A phenylalanine on a loop of the target, a bacterial DUF2442 domain-containing protein, sits at the heart of this site, surrounded by the heavy-chain loops of an antibody Fv.

Target sequence: MEKVIKVVPKEDFRLLITFNTGETKLFDARSYLEKGVFTKLKQPELFRQAYVAFDTVCWPGELDIAPETLYDASVPLSVCEDPPEYKSG

Starting design: VH: QITLKESGPTLVKPTQTLTLTCTFSGFSSDTGPGFASWIRQPPGKALEWLASISGSGSKNNNPSLKSRLTVTKDTSKNQVVLTMTNMDPVDTATYYCARELHYEGSKGRLDIWGQGTLVTVSS VL: DIQMTQSPSSLSTSVGDRVTITCRASQDIDDKLAWYQQKPGKAPKLLIYAASNLQSGVASRFSGSGSGTDFTFTISSLQPEDVATYFCQQESSREATFGQGTKLEIK

Structure prediction before any mutation:
Amino acid sequence: MEKVIKVVPKEDFRLLITFNTGETKLFDARSYLEKGVFTKLKQPELFRQAYVAFDTVCWPGELDIAPETLYDASVPLSVCEDPPEYKSG
Amino acid sequence: QITLKESGPTLVKPTQTLTLTCTFSGFSSDTGPGFASWIRQPPGKALEWLASISGSGSKNNNPSLKSRLTVTKDTSKNQVVLTMTNMDPVDTATYYCARELHYEGSKGRLDIWGQGTLVTVSS
Amino acid sequence: DIQMTQSPSSLSTSVGDRVTITCRASQDIDDKLAWYQQKPGKAPKLLIYAASNLQSGVASRFSGSGSGTDFTFTISSLQPEDVATYFCQQESSREATFGQGTKLEIK
């Protein structure tokens, strides 16, 4: 079973995710930001507070995406451009 | 202010299925109930974690109880439901639901508990 | 699974005394440890998480320390309302496990 071990928020609402398989993949969260409780994450300052807990990606306010969803919808970094991280203010 | 309350039968016969409902109150409707756990405590014994369910519906069950446990959530009713099959007298315990919170790298801590409900399994 | 061994199993001491309870994990759990207080007939109450972080609304006489496998819970000056059973819980693995508890009484 895939588990998230590291997450790095990227510009344009992407996440760079490392799984327990050793794979690093890029997850595009933009389609998820239009759904219900996830609309809060359209605020970049909240989105960039993503962290690993419960073997998945979580945000403040007890929001999470299932690790299977993250794994299945992410693309390997080797086949995509690595987006820049958020600028520090 | 978030509060939790367990409801369901207090007496169950051996082999029957137990269904318990945890009702959450006092949270914003657009966040839902978040993460929840079920824990039990036999009289005079240690706490035993049973199952957890995330805001997205991801589940984590105590493997020693395997297929006996089902946890589901109904966000429209602010409820989390535990089903435990094939009850036995050793399953007599107080059953709690609790809100589960996380921090970096954790599997969760339980910051708000329901009052608990004693379930007796007896002929 | 991760076993949690608490000691002592019971403790009787005086109001104003310093109380120390220990919890040992069967494997390294970093700082992933919580402490709970449970009074008779009541649900547990979270006091400390991540080994040393005091939960909001909890009195400052409660504290925790440790990392790895050895953890300590301290009441700096015992009050009458602190009579309870105290449990540790590891937060590191999927299978949350609890210590068997320490019953604290006043002489």
């Amino acid at each position: 079973m895939e588990k998230v071990i590291k997450v790095v928020p990227k510009e344009d609402f992407r996440l760079l995710i490392t799984f327990n398989t050793g794979e690093t993949k890029l997850f595009d969260a933009r389609s998820y930001l239009e759904k219900g409780v996830f609309t809060k994450l359209k605020q970049p300052e909240l989105f960039r507070q993503a962290y690993v807990a419960f073997d998945t990606v979580c945000w403040p306010g007890e929001l999470d995406i299932a690790p299977e969803t993250l794994y299945d919808a992410s693309v390997p970094l080797s086949v995509c451009e690595d987006p820049p991280e958020y600028k520090s203010g | 202010q978030i509060t939790l309350k367990e409801s369901g039968p207090t007496l169950v016969k051996p082999t029957q299925t137990l269904t318990l409902t945890c009702t959450f109150s006092g949270f914003s409707s657009d966040t839902g109930p978040g993460f929840a756990s079920w824990i039990r405590q036999p009289p005079g014994k240690a706490l035993e974690w049973l199952a957890s369910i995330s805001g997205s519906g991801s589940k984590n069950n105590n493997p020693s109880l395997k297929s006996r446990l089902t946890v589901t959530k109904d966000t429209s009713k602010n409820q989390v439901v535990l089903t435990m099959t094939n009850m036995d007298p050793v399953d007599t315990a107080t059953y709690y639901c609790a809100r589960e919170l996380h921090y970096e790298g954790s599997k969760g801590r339980l910051d708000i508990w329901g009052q608990g409900t004693l379930v007796t399994v007896s002929s | 699974d991760i076993q949690m061994t608490q000691s002592p199993s019971s403790l009787s001491t005086s109001v104003g005394d310093r109380v120390t309870i220990t919890c040992r994990a069967s494997q390294d759990i970093d700082d992933k440890l919580a402490w709970y207080q449970q009074k008779p007939g009541k649900a547990p109450k979270l006091l400390i998480y991540a080994a040393s972080n005091l939960q909001s609304g909890v009195a400052s006489r409660f504290s925790g320390s440790g990392s790895g496998t050895d953890f300590t819970f301290t009441i700096s000056s015992l009050q009458p309302e602190d009579v309870a059973t105290y449990f540790c819980q590891q937060e590191s693995s999927r299978e949350a496990t609890f210590g068997q508890g320490t019953k604290l009484e006043i002489k």

That residue is target F54, and its acidic neighbours at the interface are D55, E62 and D64. Binder residues carry the prefix VH or VL, and numbering is sequential along each chain. Every structure and binding change here comes from computation rather than measurement. Each round makes a replacement in the incumbent, the best design so far.

## Round 1: VH F35L

VH F35, in CDR-H1, rests against target F54, E62 and D64. The binder bearing leucine here is predicted to stick less well than the incumbent. It has no reliably modelled pose, so we can only infer that leucine fills this space less well than a flat ring.

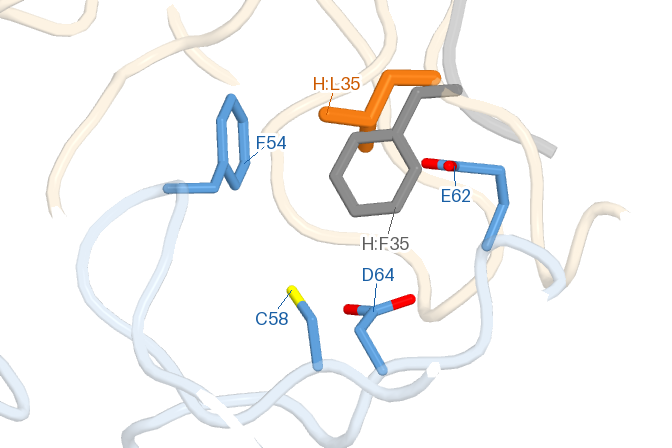
VH F35L near target F54, C58, E62 and D64, with the old side chain gray, the new one orange and target residues blue. These views use one predicted model apiece and draw its polar contacts as dashes; the text counts only contacts that most of the models share.

## Round 2: VH S54N

VH S54, in CDR-H2, touches target F54 and hydrogen-bonds to D64. With asparagine, predicted binding deteriorates sharply. The new contacts are uncertain. Asparagine can also donate hydrogen bonds, but may be too long for this spot.

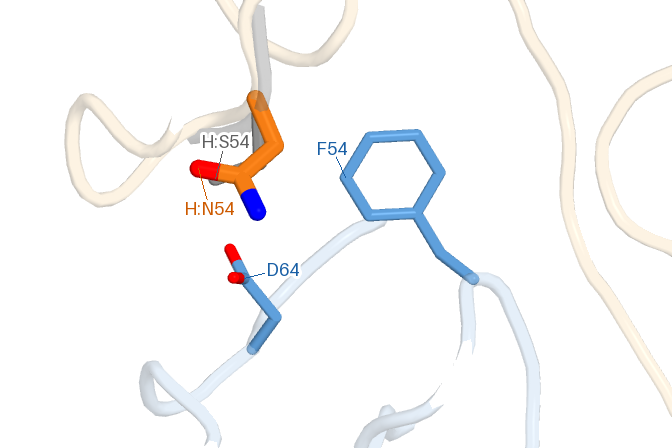
VH S54N beside target F54 and D64.

## Round 3: VH S56H

VH S56, also in CDR-H2, lies against target D64 and hydrogen-bonds to it through both backbone and side chain. With histidine, expected binding goes down. No dependable pose emerges, but a ring probably cannot reproduce the close approach of serine's hydroxyl.

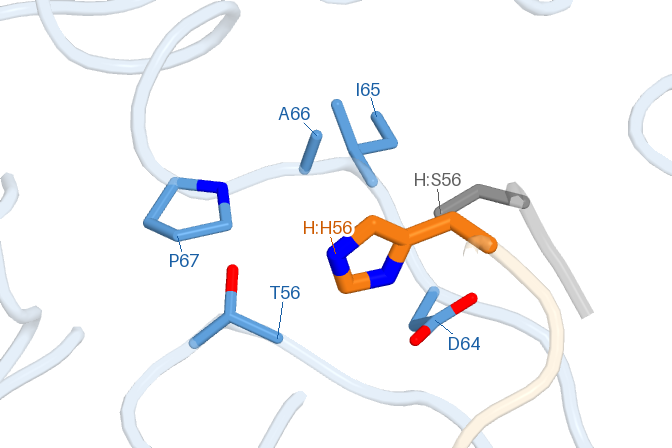
VH S56H with target T56, D64, I65, A66 and P67.

## Round 4: VH Y103W

VH Y103, in CDR-H3, only grazes target Y51, V52 and A53. Tryptophan appears highly detrimental to predicted binding. The variant cannot be placed with confidence, and tyrosine's faint contacts do not explain so large a loss.

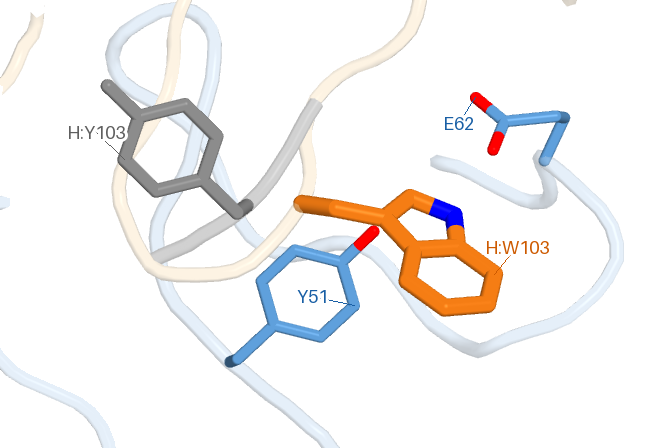
VH Y103W near target Y51 and E62.

## Round 5: VH S56N

Consider asparagine in place of VH S56, the serine bonded to target D64. Relative to the incumbent, computed affinity is greatly lowered. The pose is again unresolved. Histidine and asparagine are both polar and both fall short, suggesting that serine's small size matters.

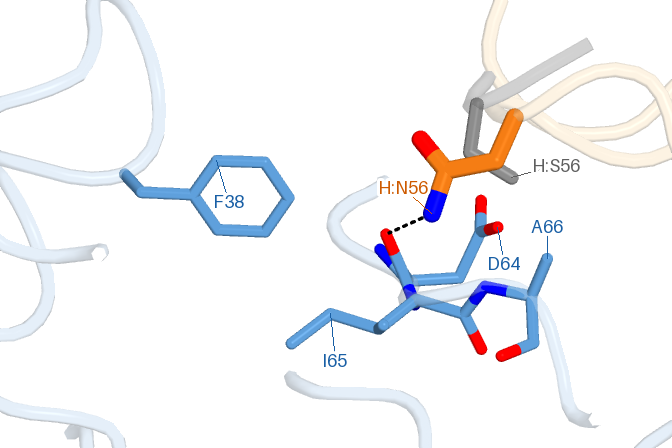
VH S56N with target F38, D64, I65 and A66.

## Round 6: VH G55R

VH G55, in CDR-H2, hydrogen-bonds to target D64 through its backbone. The arginine variant shows improved predicted binding and becomes the incumbent.

VH R55 keeps that bond, lies against target L63 and hydrogen-bonds to the backbone of E62. Elsewhere, VH T31 meets target V37. Although this patch is acidic, the arginine forms no salt bridge, so the gain more likely comes from its reach and hydrogen bonding.

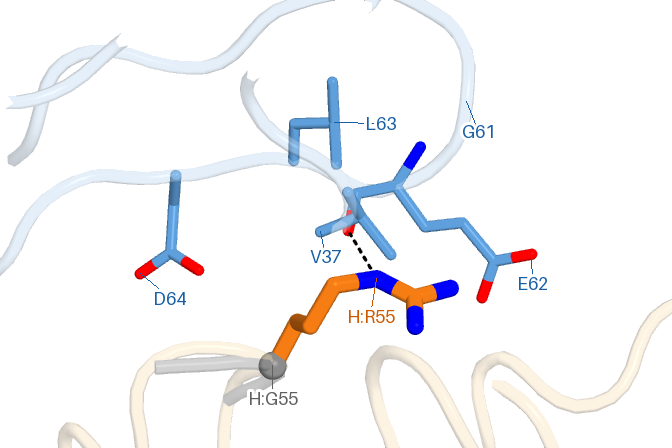
VH G55R among target V37, G61, E62, L63 and D64.

## Round 7: VH S58Y

VH S58, in CDR-H2, just brushes target F54, D64, A66 and P67. The binder bearing tyrosine is predicted to stick better than the incumbent, and the replacement is carried forward with VH G55R.

VH Y58 settles against target F54, A66, P67 and E68, while VH S56 gains a hydrogen bond to the backbone of target A66. Aromatic rings pack well against proline and phenylalanine, and this one probably covers surface that serine leaves open.

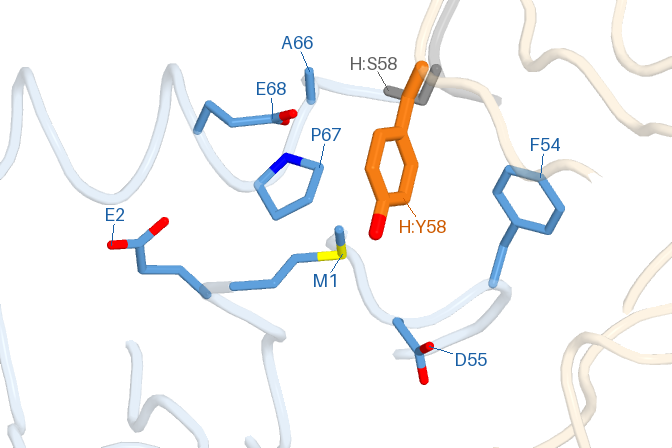
VH S58Y with target residues including F54, D55, A66, P67 and E68.

## Round 8: VH S106L

VH S106, in CDR-H3, shares a backbone-to-backbone hydrogen bond with target F54. After replacement by leucine, modelled binding deteriorates badly.

Leucine finds no lasting contact. Some contacts appear elsewhere, but VH G105 loses its backbone bond to target V52, and VH Y58 leaves target E68. A side chain can matter even where the backbone makes the contact, presumably by shaping the loop.

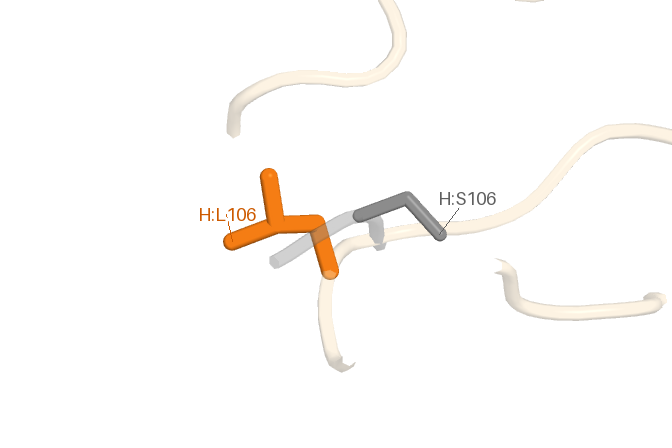
VH S106L, with no target residue near enough to draw.

## Round 9: VH S52V

VH S52, in CDR-H2, sits against target F54. With valine, predicted binding goes down steeply. There is no trustworthy pose to inspect. A hydrophobic group might seem suited to phenylalanine, but valine's branch may crowd the ring.

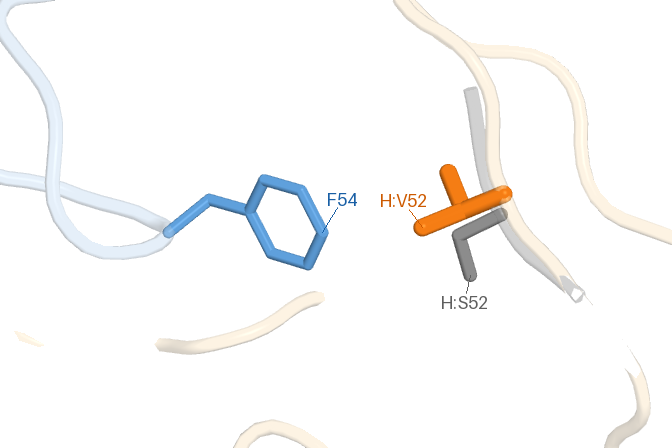
VH S52V beside target F54.

## Round 10: VH G105W

VH G105, in CDR-H3, pairs its backbone with that of target V52, on a strand. Tryptophan appears severely detrimental to computed binding.

The new ring leans on target Y51, but the backbone bond disappears. Despite some new contacts elsewhere, VH T31, VH S56 and VH Y58 lose their links to target V37, A66 and E68, respectively. Accommodating the bulk seems to shift the wider interface.

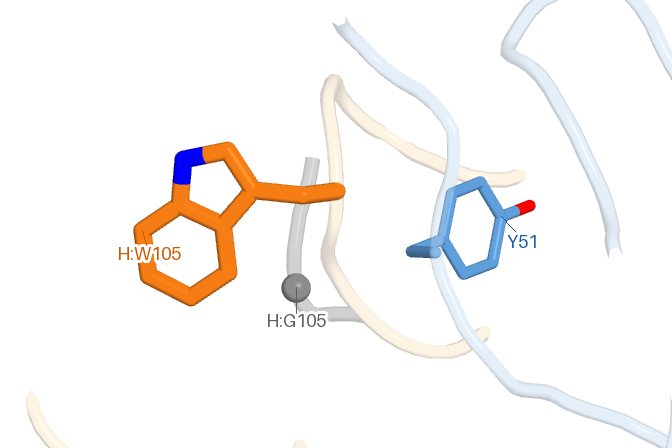
VH G105W beside target Y51.

## Round 11: VH L101Y

Consider tyrosine for VH L101, a CDR-H3 residue resting on target E62. Predicted affinity is lowered far below the incumbent's. Tyrosine holds no stable contact, and the backbone bond between VH S106 and target F54 is lost. The larger side chain may push the loop out of position.

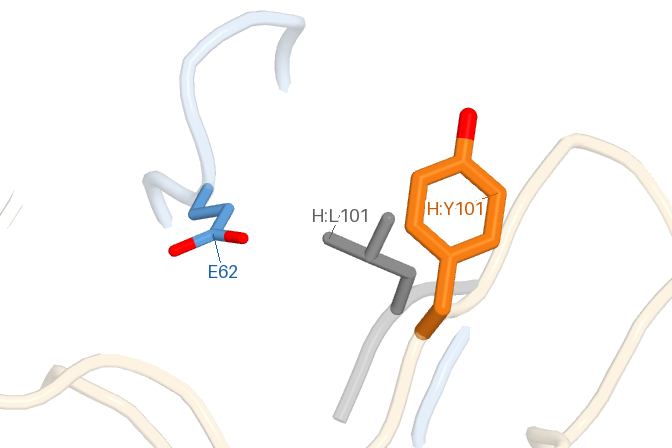
VH L101Y near target E62.

## Round 12: VH G34R

VH G34, in CDR-H1, makes only glancing contact with target E62. The arginine variant shows much reduced predicted binding. Its pose is uncertain. Despite the nearby opposite charge, the loop may need glycine's compactness or backbone freedom.

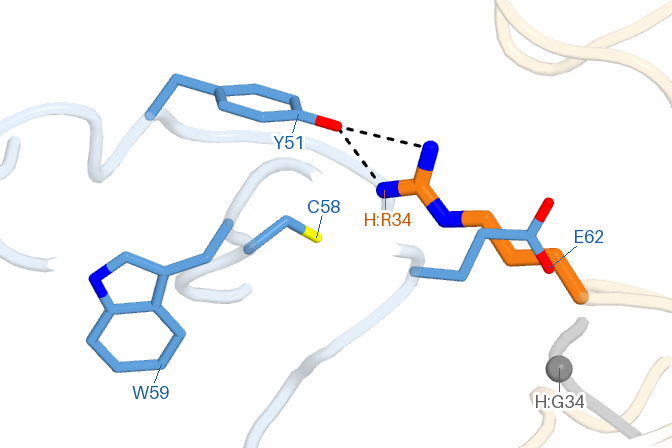
VH G34R with target Y51, C58, W59 and E62.

## Round 13: VH E100V

VH E100, in CDR-H3, touches target F54 in the incumbent. The binder bearing valine is expected to stick about as well, and the replacement is not kept.

Valine only skims target E62, and VH R99 loses its salt bridge to that residue. VH H102 trades target F54 for Y51 and C58. These gains and losses plausibly cancel.

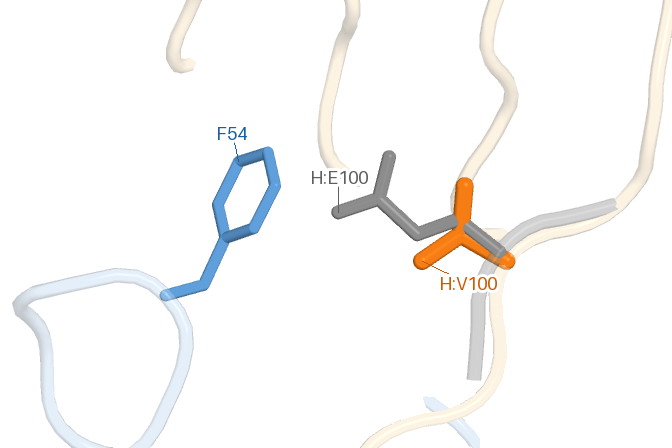
VH E100V near target F54.

## Round 14: VH F35N

Asparagine now replaces the VH F35 ring that lies against target F54, E62 and D64. Predicted binding deteriorates greatly, and no convincing pose remains. Taken with leucine's result, this suggests that the position needs a broad, nonpolar face.

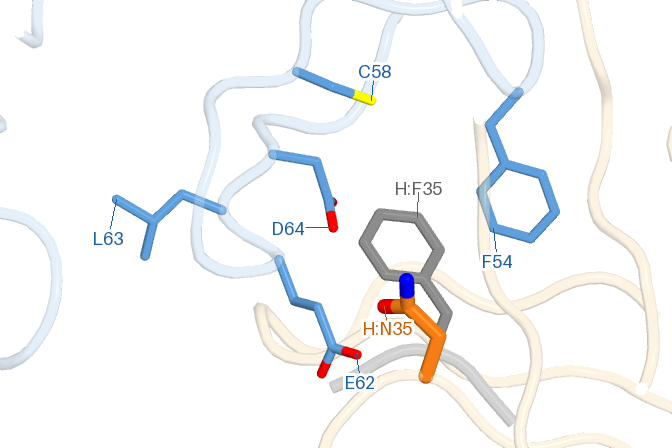
VH F35N among target F54, C58, E62, L63 and D64.

## Round 15: VH K107Q

VH K107, in CDR-H3, contacts target D55 and forms a salt bridge with it. With glutamine, predicted binding goes up, and the variant becomes the incumbent.

VH Q107 hydrogen-bonds to target D55 instead. That swap alone does not explain the gain. Since VL R94 also forms a salt bridge with this aspartate, a neutral partner may avoid crowding positive charges together.

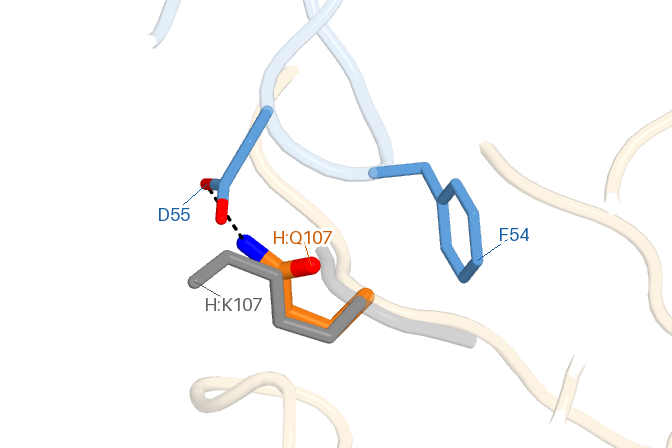
VH K107Q beside target F54 and D55.

## What the target wants

The best design of the series carries VH G55R/S58Y/K107Q. It is predicted to bind far better than the start, with a confidently modelled interface.

Final design: VH: QITLKESGPTLVKPTQTLTLTCTFSGFSSDTGPGFASWIRQPPGKALEWLASISRSGYKNNNPSLKSRLTVTKDTSKNQVVLTMTNMDPVDTATYYCARELHYEGSQGRLDIWGQGTLVTVSS VL: DIQMTQSPSSLSTSVGDRVTITCRASQDIDDKLAWYQQKPGKAPKLLIYAASNLQSGVASRFSGSGSGTDFTFTISSLQPEDVATYFCQQESSREATFGQGTKLEIK

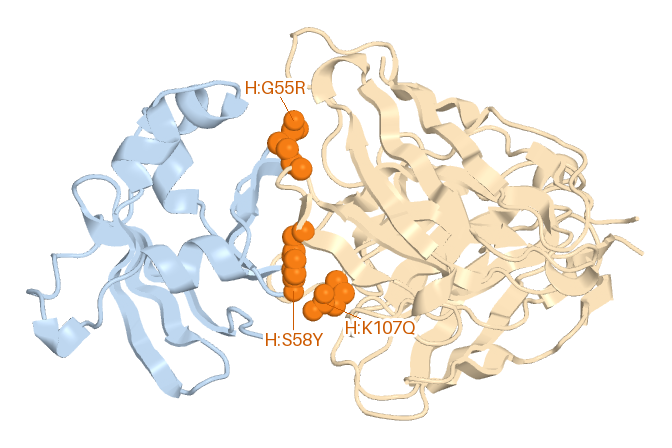
The final complex, with the target pale blue, the binder pale orange and the side chains of VH G55R/S58Y/K107Q as orange spheres.

The predictions favor enclosing target F54 with aromatic rings at VH 35 and VH 58 and small serines at VH 52 and VH 54. Along the target strand from E62 to D64, they favor short hydrogen bond donors at VH 54 and VH 56, a long-reaching arginine at VH 55 and leucine at VH 101. In CDR-H3, they prefer VH G105 and VH S106, whose backbones pair with target V52 and F54. At target D55, they favor neutral glutamine at VH 107 alongside the salt bridge from VL R94.

VH 100 tolerates valine, but the other positions tested are less forgiving. The predictions argue against removing the ring at VH 35, enlarging VH L101 or VH Y103, or adding bulk at VH 34, 52, 54, 56, 105 or 106. Larger side chains are favored at VH 55 and VH 58, where they reach more target surface while leaving the existing hydrogen bonds intact.